# A Nanobody on the Strands and Helices of an RNase P Protein

A tyrosine on a β-strand marked this site on the ribonuclease P protein component from Heliobacteriaceae, offering both a ring for nonpolar contact and a hydroxyl for hydrogen bonding. Nearby lay a helix bearing another tyrosine and basic side chains. A nanobody was varied against this surface, with each round made from and compared with the working design, the best variant up to that point. All structures and binding outcomes here were computed predictions, not measurements.

Target sequence: MLARHYRLRRNEDFQKVYKRGKSYGGQYVVLYRLQPRLPDIPSCRRFGFSVSSKVGKANVRNRVKRMLREICRRHGLRADDGSDIILIARSKIKGIPFRQVEQDVIKLFKRAKLGPGG

Starting nanobody: QVQLQESGGGLVQPGSSLRLSCAASGFTFSEYDMHWVRQAPGKGPEWVSIILWFENITNYATSVKGRFSISRDNPSKTLYLQMNSLRPEDSAVYYCARPRGGPIDFGGNYELAYRGQGTQVTVSS

In silico complex, binder last:
Amino acid sequence: MLARHYRLRRNEDFQKVYKRGKSYGGQYVVLYRLQPRLPDIPSCRRFGFSVSSKVGKANVRNRVKRMLREICRRHGLRADDGSDIILIARSKIKGIPFRQVEQDVIKLFKRAKLGPGG
Amino acid sequence: QVQLQESGGGLVQPGSSLRLSCAASGFTFSEYDMHWVRQAPGKGPEWVSIILWFENITNYATSVKGRFSISRDNPSKTLYLQMNSLRPEDSAVYYCARPRGGPIDFGGNYELAYRGQGTQVTVSS
């Protein structure tokens, strides 16, 4: 389970990532990354998660969020670079096995310079 | 070259609605997140809303959430802001804005590098 201090939770923090971050488009997931203003000060990464209502009802969306949190736990904690990262599930994610989504996110992490997965 | 042209502003009473439009040209509109920003006299710019390039995912400033609705029509290259329950504090020049880079062509600084000339919204009793 992804620990609380790795979670991006406040709407104001999401807004900052959308306003100033870079986006990376994957097949099932889109990734936004914002580097901190003071990158020379080590701090943990924070991950926010969003799922389109087109994916399904609340239970389906929560299952997708849990999947994305687990992927970040496995592959996203390789450096304390202070990045704020938002992962957004696309509607195409509906019905896709964990392993395929995982591979999509690993590719996104590589493109976003967040370290290789696996 | 990137061009953005806002329209639909005006003078209205509190509680009224207005719909702003932004006509875009000179870039592949469907590939960019699009924003609304406003600036009241003597104040700095205030971010209002975003709509992402995909799946019409939106986010709003707390001051306008529940009253304003951002939308886009990619075929007509047009961005919209539906403003309901207008208040005097919503009075400002409203600008649509595009980030410097899109999700395929990542630039360094995302900053809202392109905006139009703006459209004035005045809400007065």

Residues are numbered sequentially along each chain, not by an antibody convention.

## CDR1 and CDR2 at the target's tyrosines

Round 1 changed D to W at position 33, in CDR1, and predicted binding was reduced. The aspartate had rested against target Y32 and formed a hydrogen bond with it. With tryptophan the nanobody could not be placed reliably, perhaps because a bulky ring could not take over that polar contact. D33 was kept.

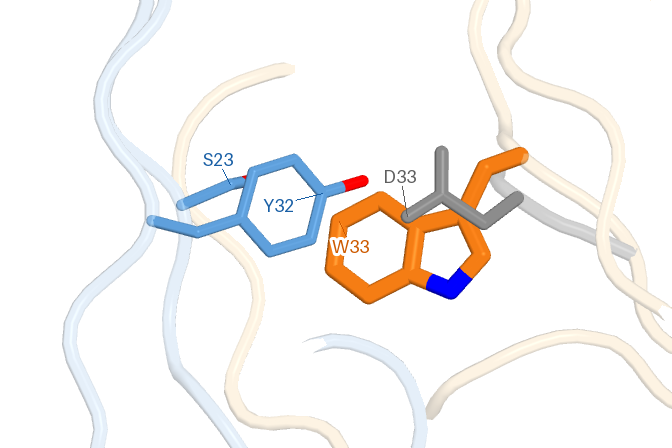
D to W at position 33, with the old side chain in gray, the new one in orange, and target S23 and Y32 in blue. Dashes in these pictures mark polar contacts in a single prediction; the text counts only contacts that most of the models share.

In round 2, L to V at position 52, in CDR2, was expected to hurt binding and was dropped. Leucine had lain against target Y18 and Y32, whereas the valine variant gave no dependable model of the complex. The shorter side chain may have been unable to reach both rings.

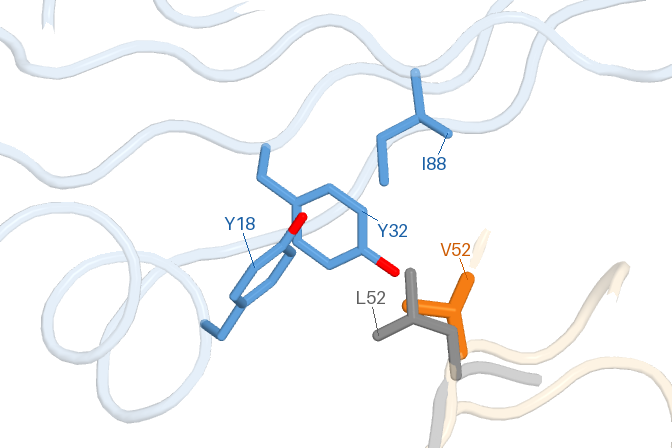
L to V at position 52, with target Y18, Y32 and I88.

## CDR3 where helix meets strand

Round 3, F to G at position 106, came out ahead in the prediction and became the working design. Phenylalanine had leaned on target K22. Glycine only grazed target K22, S23 and Y24, but binder P103 gained contact with S23. Removing the ring may have let CDR3 settle more comfortably.

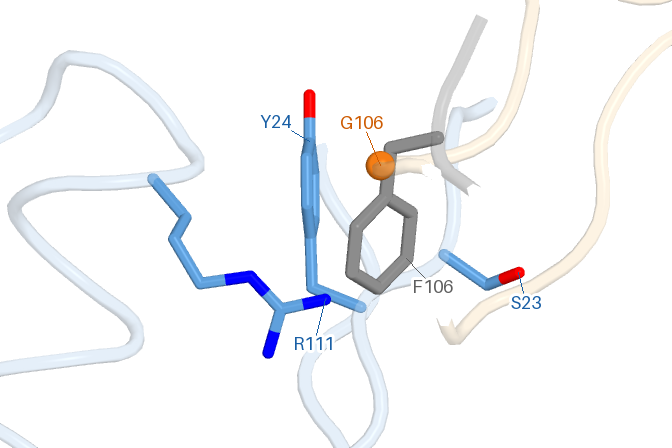
F to G at position 106, with target S23, Y24 and R111 and the old binder overlaid on the new pose.

Predicted binding was essentially unchanged by Y to G at position 110 in round 4. By then the tyrosine made only faint contact with target K19 and R20, and glycine replaced this with a hydrogen bond between its backbone and that of R20. The exchange appeared to be even, and Y110 stayed.

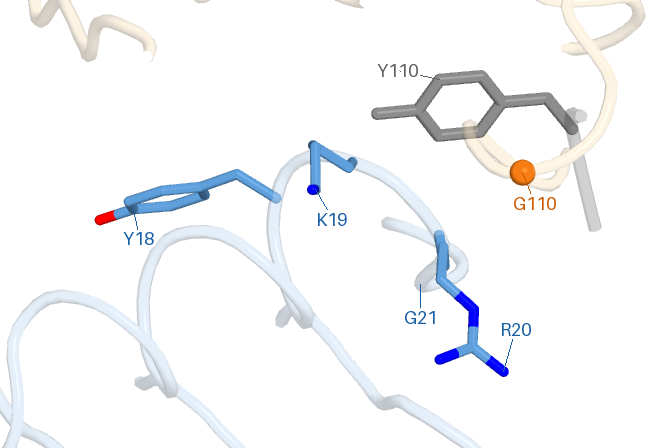
Y to G at position 110, with target Y18, K19, R20 and G21.

Round 5 combined G to K at position 106, N to S at position 109 and E to H at position 111. Predicted binding was improved, and all three mutations were carried forward. Where contact had been marginal, binder K106 now paired its backbone with that of target S23, while binder S109 lay against target R20 and binder H111 hydrogen-bonded to it.

Binder G108 and Y110 also gained backbone bonds to target G21 and K19, respectively, although binder P103 left target S23. Such main-chain pairing can hold a loop in register and plausibly explained the gain, but this round could not assign it to any one mutation.

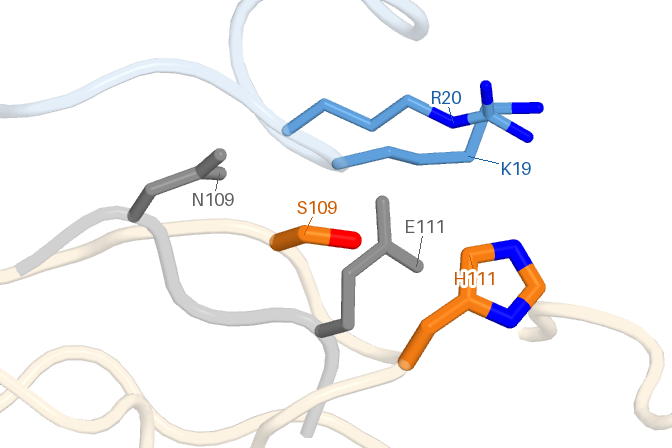
N to S at position 109 and E to H at position 111, with target K19 and R20 and the old binder overlaid on the new pose.

## Hydrogen bonds across the site

In round 6, D to V at position 33 made predicted binding much weaker, and the aspartate was retained. No reliable bound arrangement emerged. Valine is close to aspartate in size but has no side-chain hydrogen bond to offer target Y32, which suggested that polarity mattered here as well as fit.

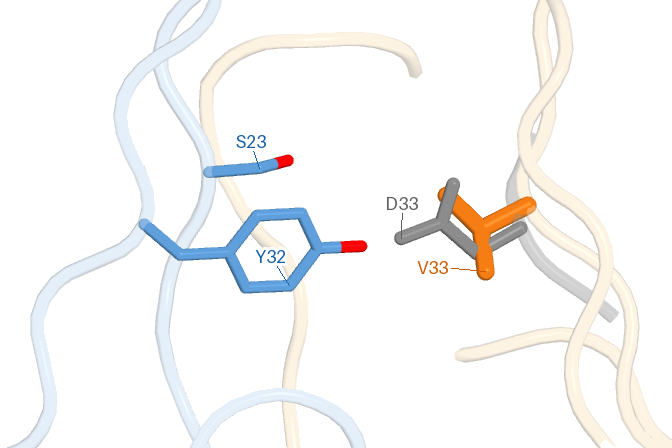
D to V at position 33, with target S23 and Y32.

Round 7, E to D at position 55 in CDR2, was predicted to diminish binding and was not kept. Glutamate had lain along target R90 and S91, hydrogen-bonding to the serine. The shorter aspartate still bonded to S91 but left R90 for target S52 and K54, and binder I57 also met target S52.

Meanwhile, binder K106 and G108 lost their backbone pairing, and binder S109 left target R20. Shortening the acid may have shifted the whole nanobody at the expense of CDR3.

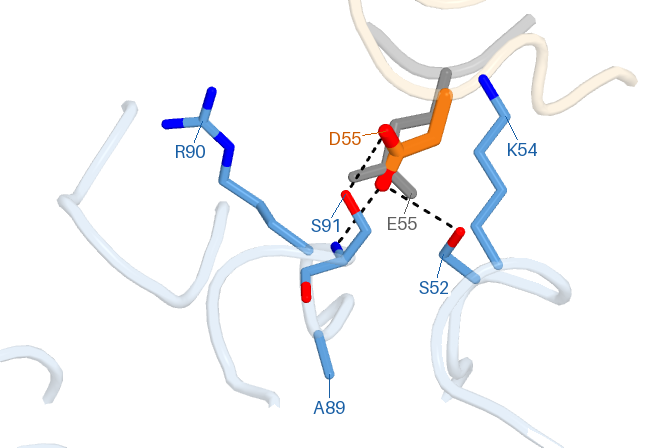
E to D at position 55, with target S52, K54, R90 and S91.

Round 8 changed K to T at position 106 and came out behind in the prediction, so lysine stayed. Its backbone bonding to target S23 gave way to no lasting contact, and binder S109 slipped off target R20, although binder F54 gained contact with target Y32. Threonine branches close to the main chain and may have disfavored the paired shape of the loop.

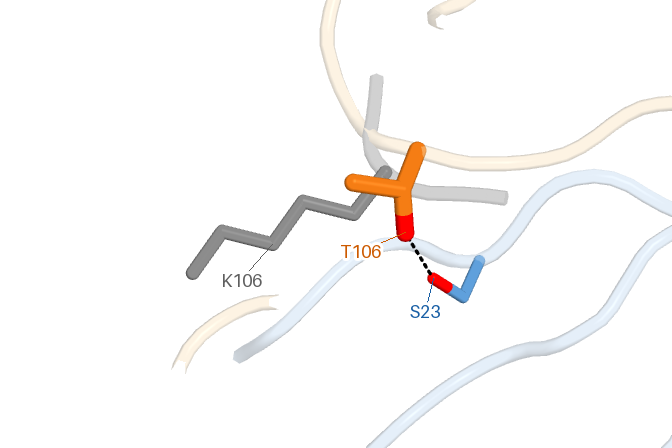
K to T at position 106, with target S23.

## The nonpolar face of the strands

In round 9, F to M at position 54 greatly reduced predicted binding and was set aside. This CDR2 ring had covered target V30, I88 and R90, and without it the complex could not be modeled with confidence. Methionine is also nonpolar, so the flat, rigid shape of phenylalanine probably mattered.

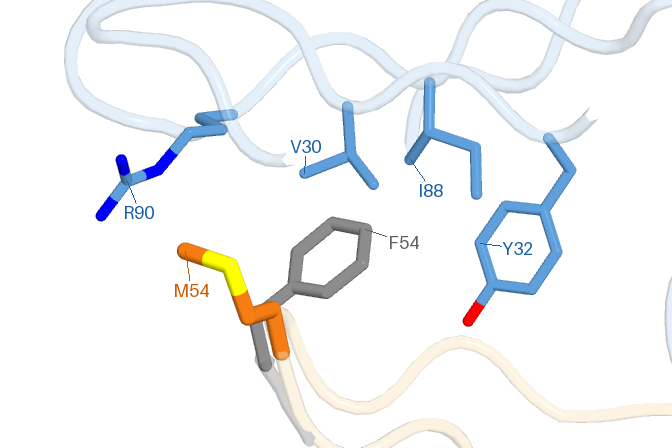
F to M at position 54, with target V30, Y32, I88 and R90.

## Around target R20 and Y32

Round 10, H to E at position 111, was predicted to boost binding greatly and gave the new working design. Histidine's hydrogen bond to target R20 became a salt bridge, a natural match between an acid and a positively charged arginine. The same glutamate had only brushed R20 before round 5, so the mutations at binder positions 106 and 109 had apparently brought it into range.

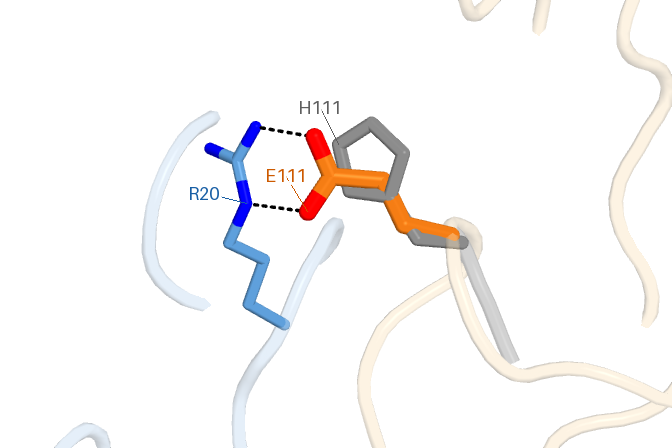
H to E at position 111, with target R20.

With D to R at position 33 in round 11, predicted binding was far weaker, and D33 again remained. The contact with target Y32 gave way to an uncertain placement of the nanobody. A long cation may have been both too large and poorly suited to this basic surface.

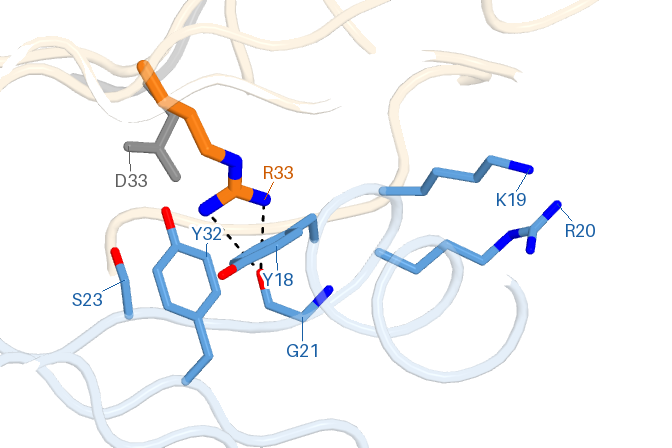
D to R at position 33, with target Y18, K19, R20 and Y32 among the residues shown.

Round 12, S to T at position 109, was expected to hurt binding severely and was discarded. Serine had nestled against target R20, but threonine held no consistent contact, and the backbone pairing of CDR3 with target K19, G21 and S23 disappeared. An added methyl group seemed enough to disturb the loop's conformation.

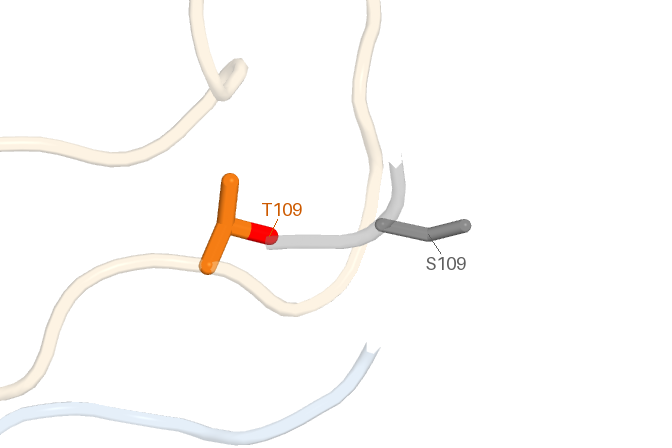
S to T at position 109, with the old binder overlaid on the new pose and no target residue near enough to be drawn.

## The aromatic pair of CDR2

Round 13 changed F to G at position 54 and fell far behind in the prediction. The ring had contacted target V30, Y32, I88 and R90, while glycine left no side chain to cover them and yielded no trustworthy complex. As with methionine, the result pointed to a need for a broad ring, and F54 was kept.

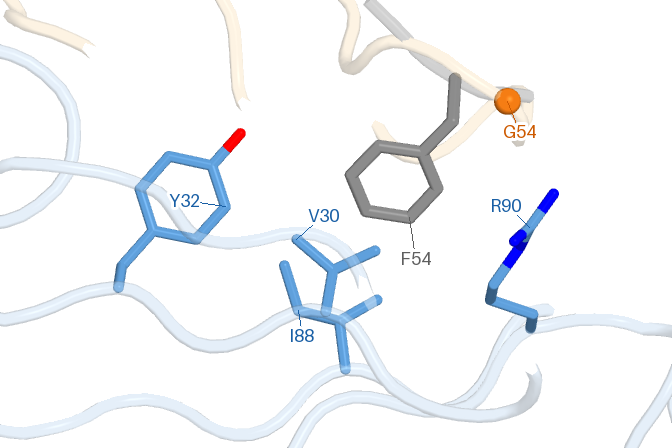
F to G at position 54, with target V30, Y32, I88 and R90.

In round 14, W to K at position 53 sharply reduced predicted binding and was not adopted. Tryptophan had spread over target G25, V30 and R90, whereas lysine merely skimmed target S23. Binder D33, F54 and D105 also lost close contact with target Y32, I88 and K22, respectively, suggesting that the large ring helped seat other residues.

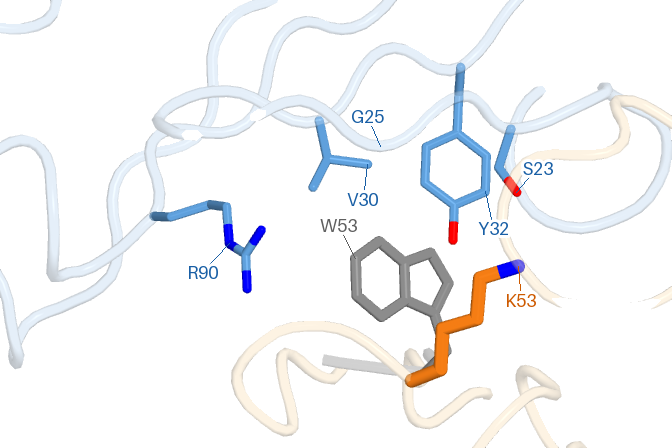
W to K at position 53, with target S23, G25, V30, Y32 and R90.

## Beside target K22 and Y24

Round 15, D to K at position 105 in CDR3, was predicted to diminish binding greatly, so aspartate stayed. It had rested on target K22 and Y24, but lysine instead bonded through its backbone to target R111. Binder Y110 gained contact with target K22, while binder K106 and G108 lost their pairing and binder S109 left target R20. Repulsion from target K22 may have displaced the loop.

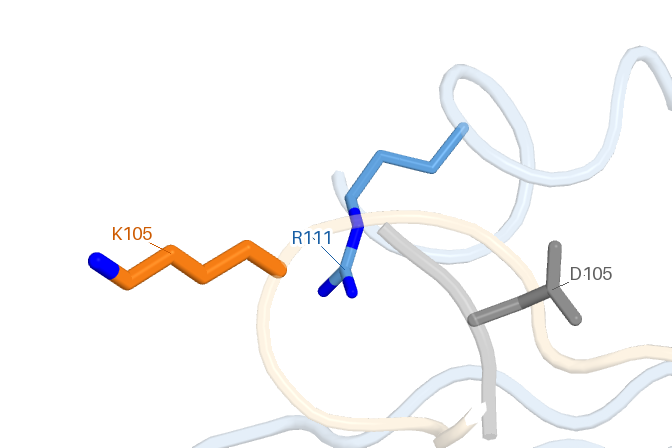
D to K at position 105, with target R111 and the old binder overlaid on the new pose.

In round 16, D to W at position 105 left predicted binding about the same, and the working design kept aspartate. Tryptophan lay against target K22 and Y24, just as the acid had. Negative charge therefore seemed dispensable, and lysine's penalty more likely came from its positive charge than from its size.

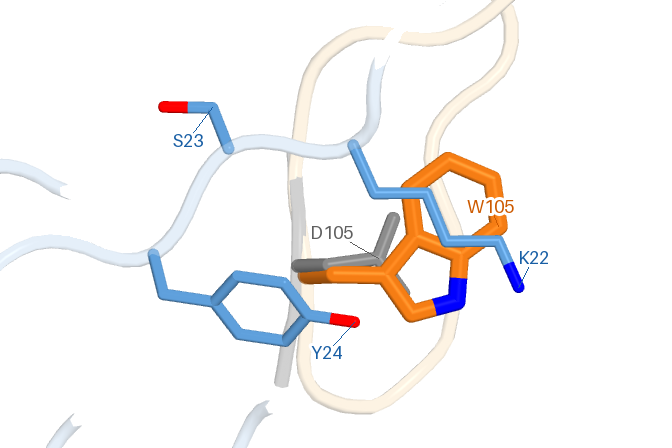
D to W at position 105, with target K22, S23 and Y24.

## Along target Y18 and K19

Predicted binding was much weaker after L to F at position 52 in round 17, and leucine was retained. Phenylalanine kept the contacts with target Y18 and Y32 and added target I88. However, binder W53 came away from target V30 and R90, and binder N59 lost its hydrogen bond to target Q15. Together with the valine result, this suggested a space closely fitted to leucine.

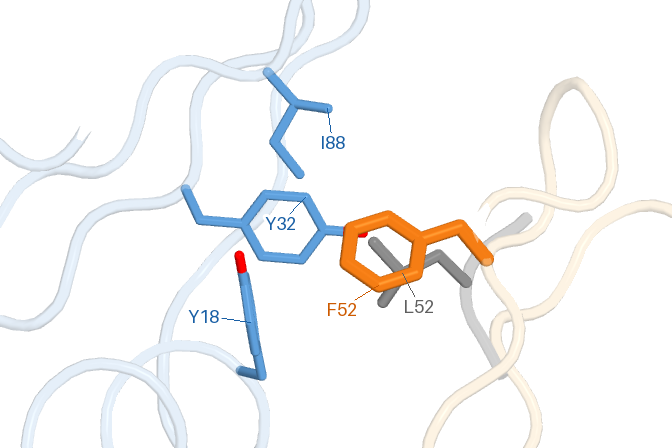
L to F at position 52, with target Y18, Y32 and I88.

Round 18 repeated Y to G at position 110, which this time reduced predicted binding and was left out. Tyrosine now rested on target K19 and paired with its backbone. Glycine paired with target R20 and G21 instead, and binder K106 and G108 lost their own pairing. Binder W53 also left target R90, although binder N59 gained a hydrogen bond to target N11. The mutation had been neutral in round 4, probably because the loop then had no such register to lose.

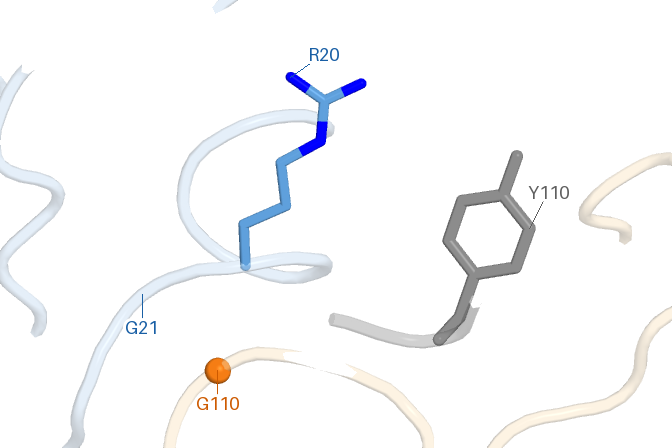
Y to G at position 110, with target R20 and G21 and the old binder overlaid on the new pose.

## The whole interface

The best design overall was that of round 10, with far stronger predicted binding than the start and a confidently modeled interface. Its net mutations were F to K at position 106 and N to S at position 109.

Final nanobody: QVQLQESGGGLVQPGSSLRLSCAASGFTFSEYDMHWVRQAPGKGPEWVSIILWFENITNYATSVKGRFSISRDNPSKTLYLQMNSLRPEDSAVYYCARPRGGPIDKGGSYELAYRGQGTQVTVSS

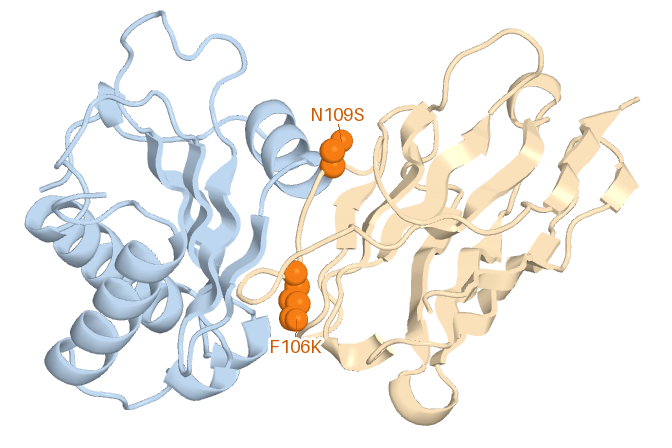
The final complex, with the target in pale blue, the binder in pale orange and the side chains that differ from the start as orange spheres.

The predictions favored a closely fitted nonpolar core in CDR2: a medium-sized leucine at binder position 52 against target Y18 and Y32, and aromatic rings at 53 and 54 over target V30, I88 and R90. Around that core they favored a short, hydrogen-bonding aspartate at 33 for target Y32, and the longer reach of glutamate at 55 for target R90 and S91.

In CDR3 they favored backbone pairing with target K19, G21 and S23. This went with lysine at binder position 106, glycine at 108 (never varied), a small serine at 109 and tyrosine at 110, alongside an acid at 111 for target R20. Position 105 accepted either aspartate or tryptophan.

The changes to avoid, by these predictions, were replacing binder D33, resizing L52, removing either CDR2 ring, shortening E55, placing a positive charge at 105, and unsettling the paired loop with threonine at 106 or 109 or glycine at 110.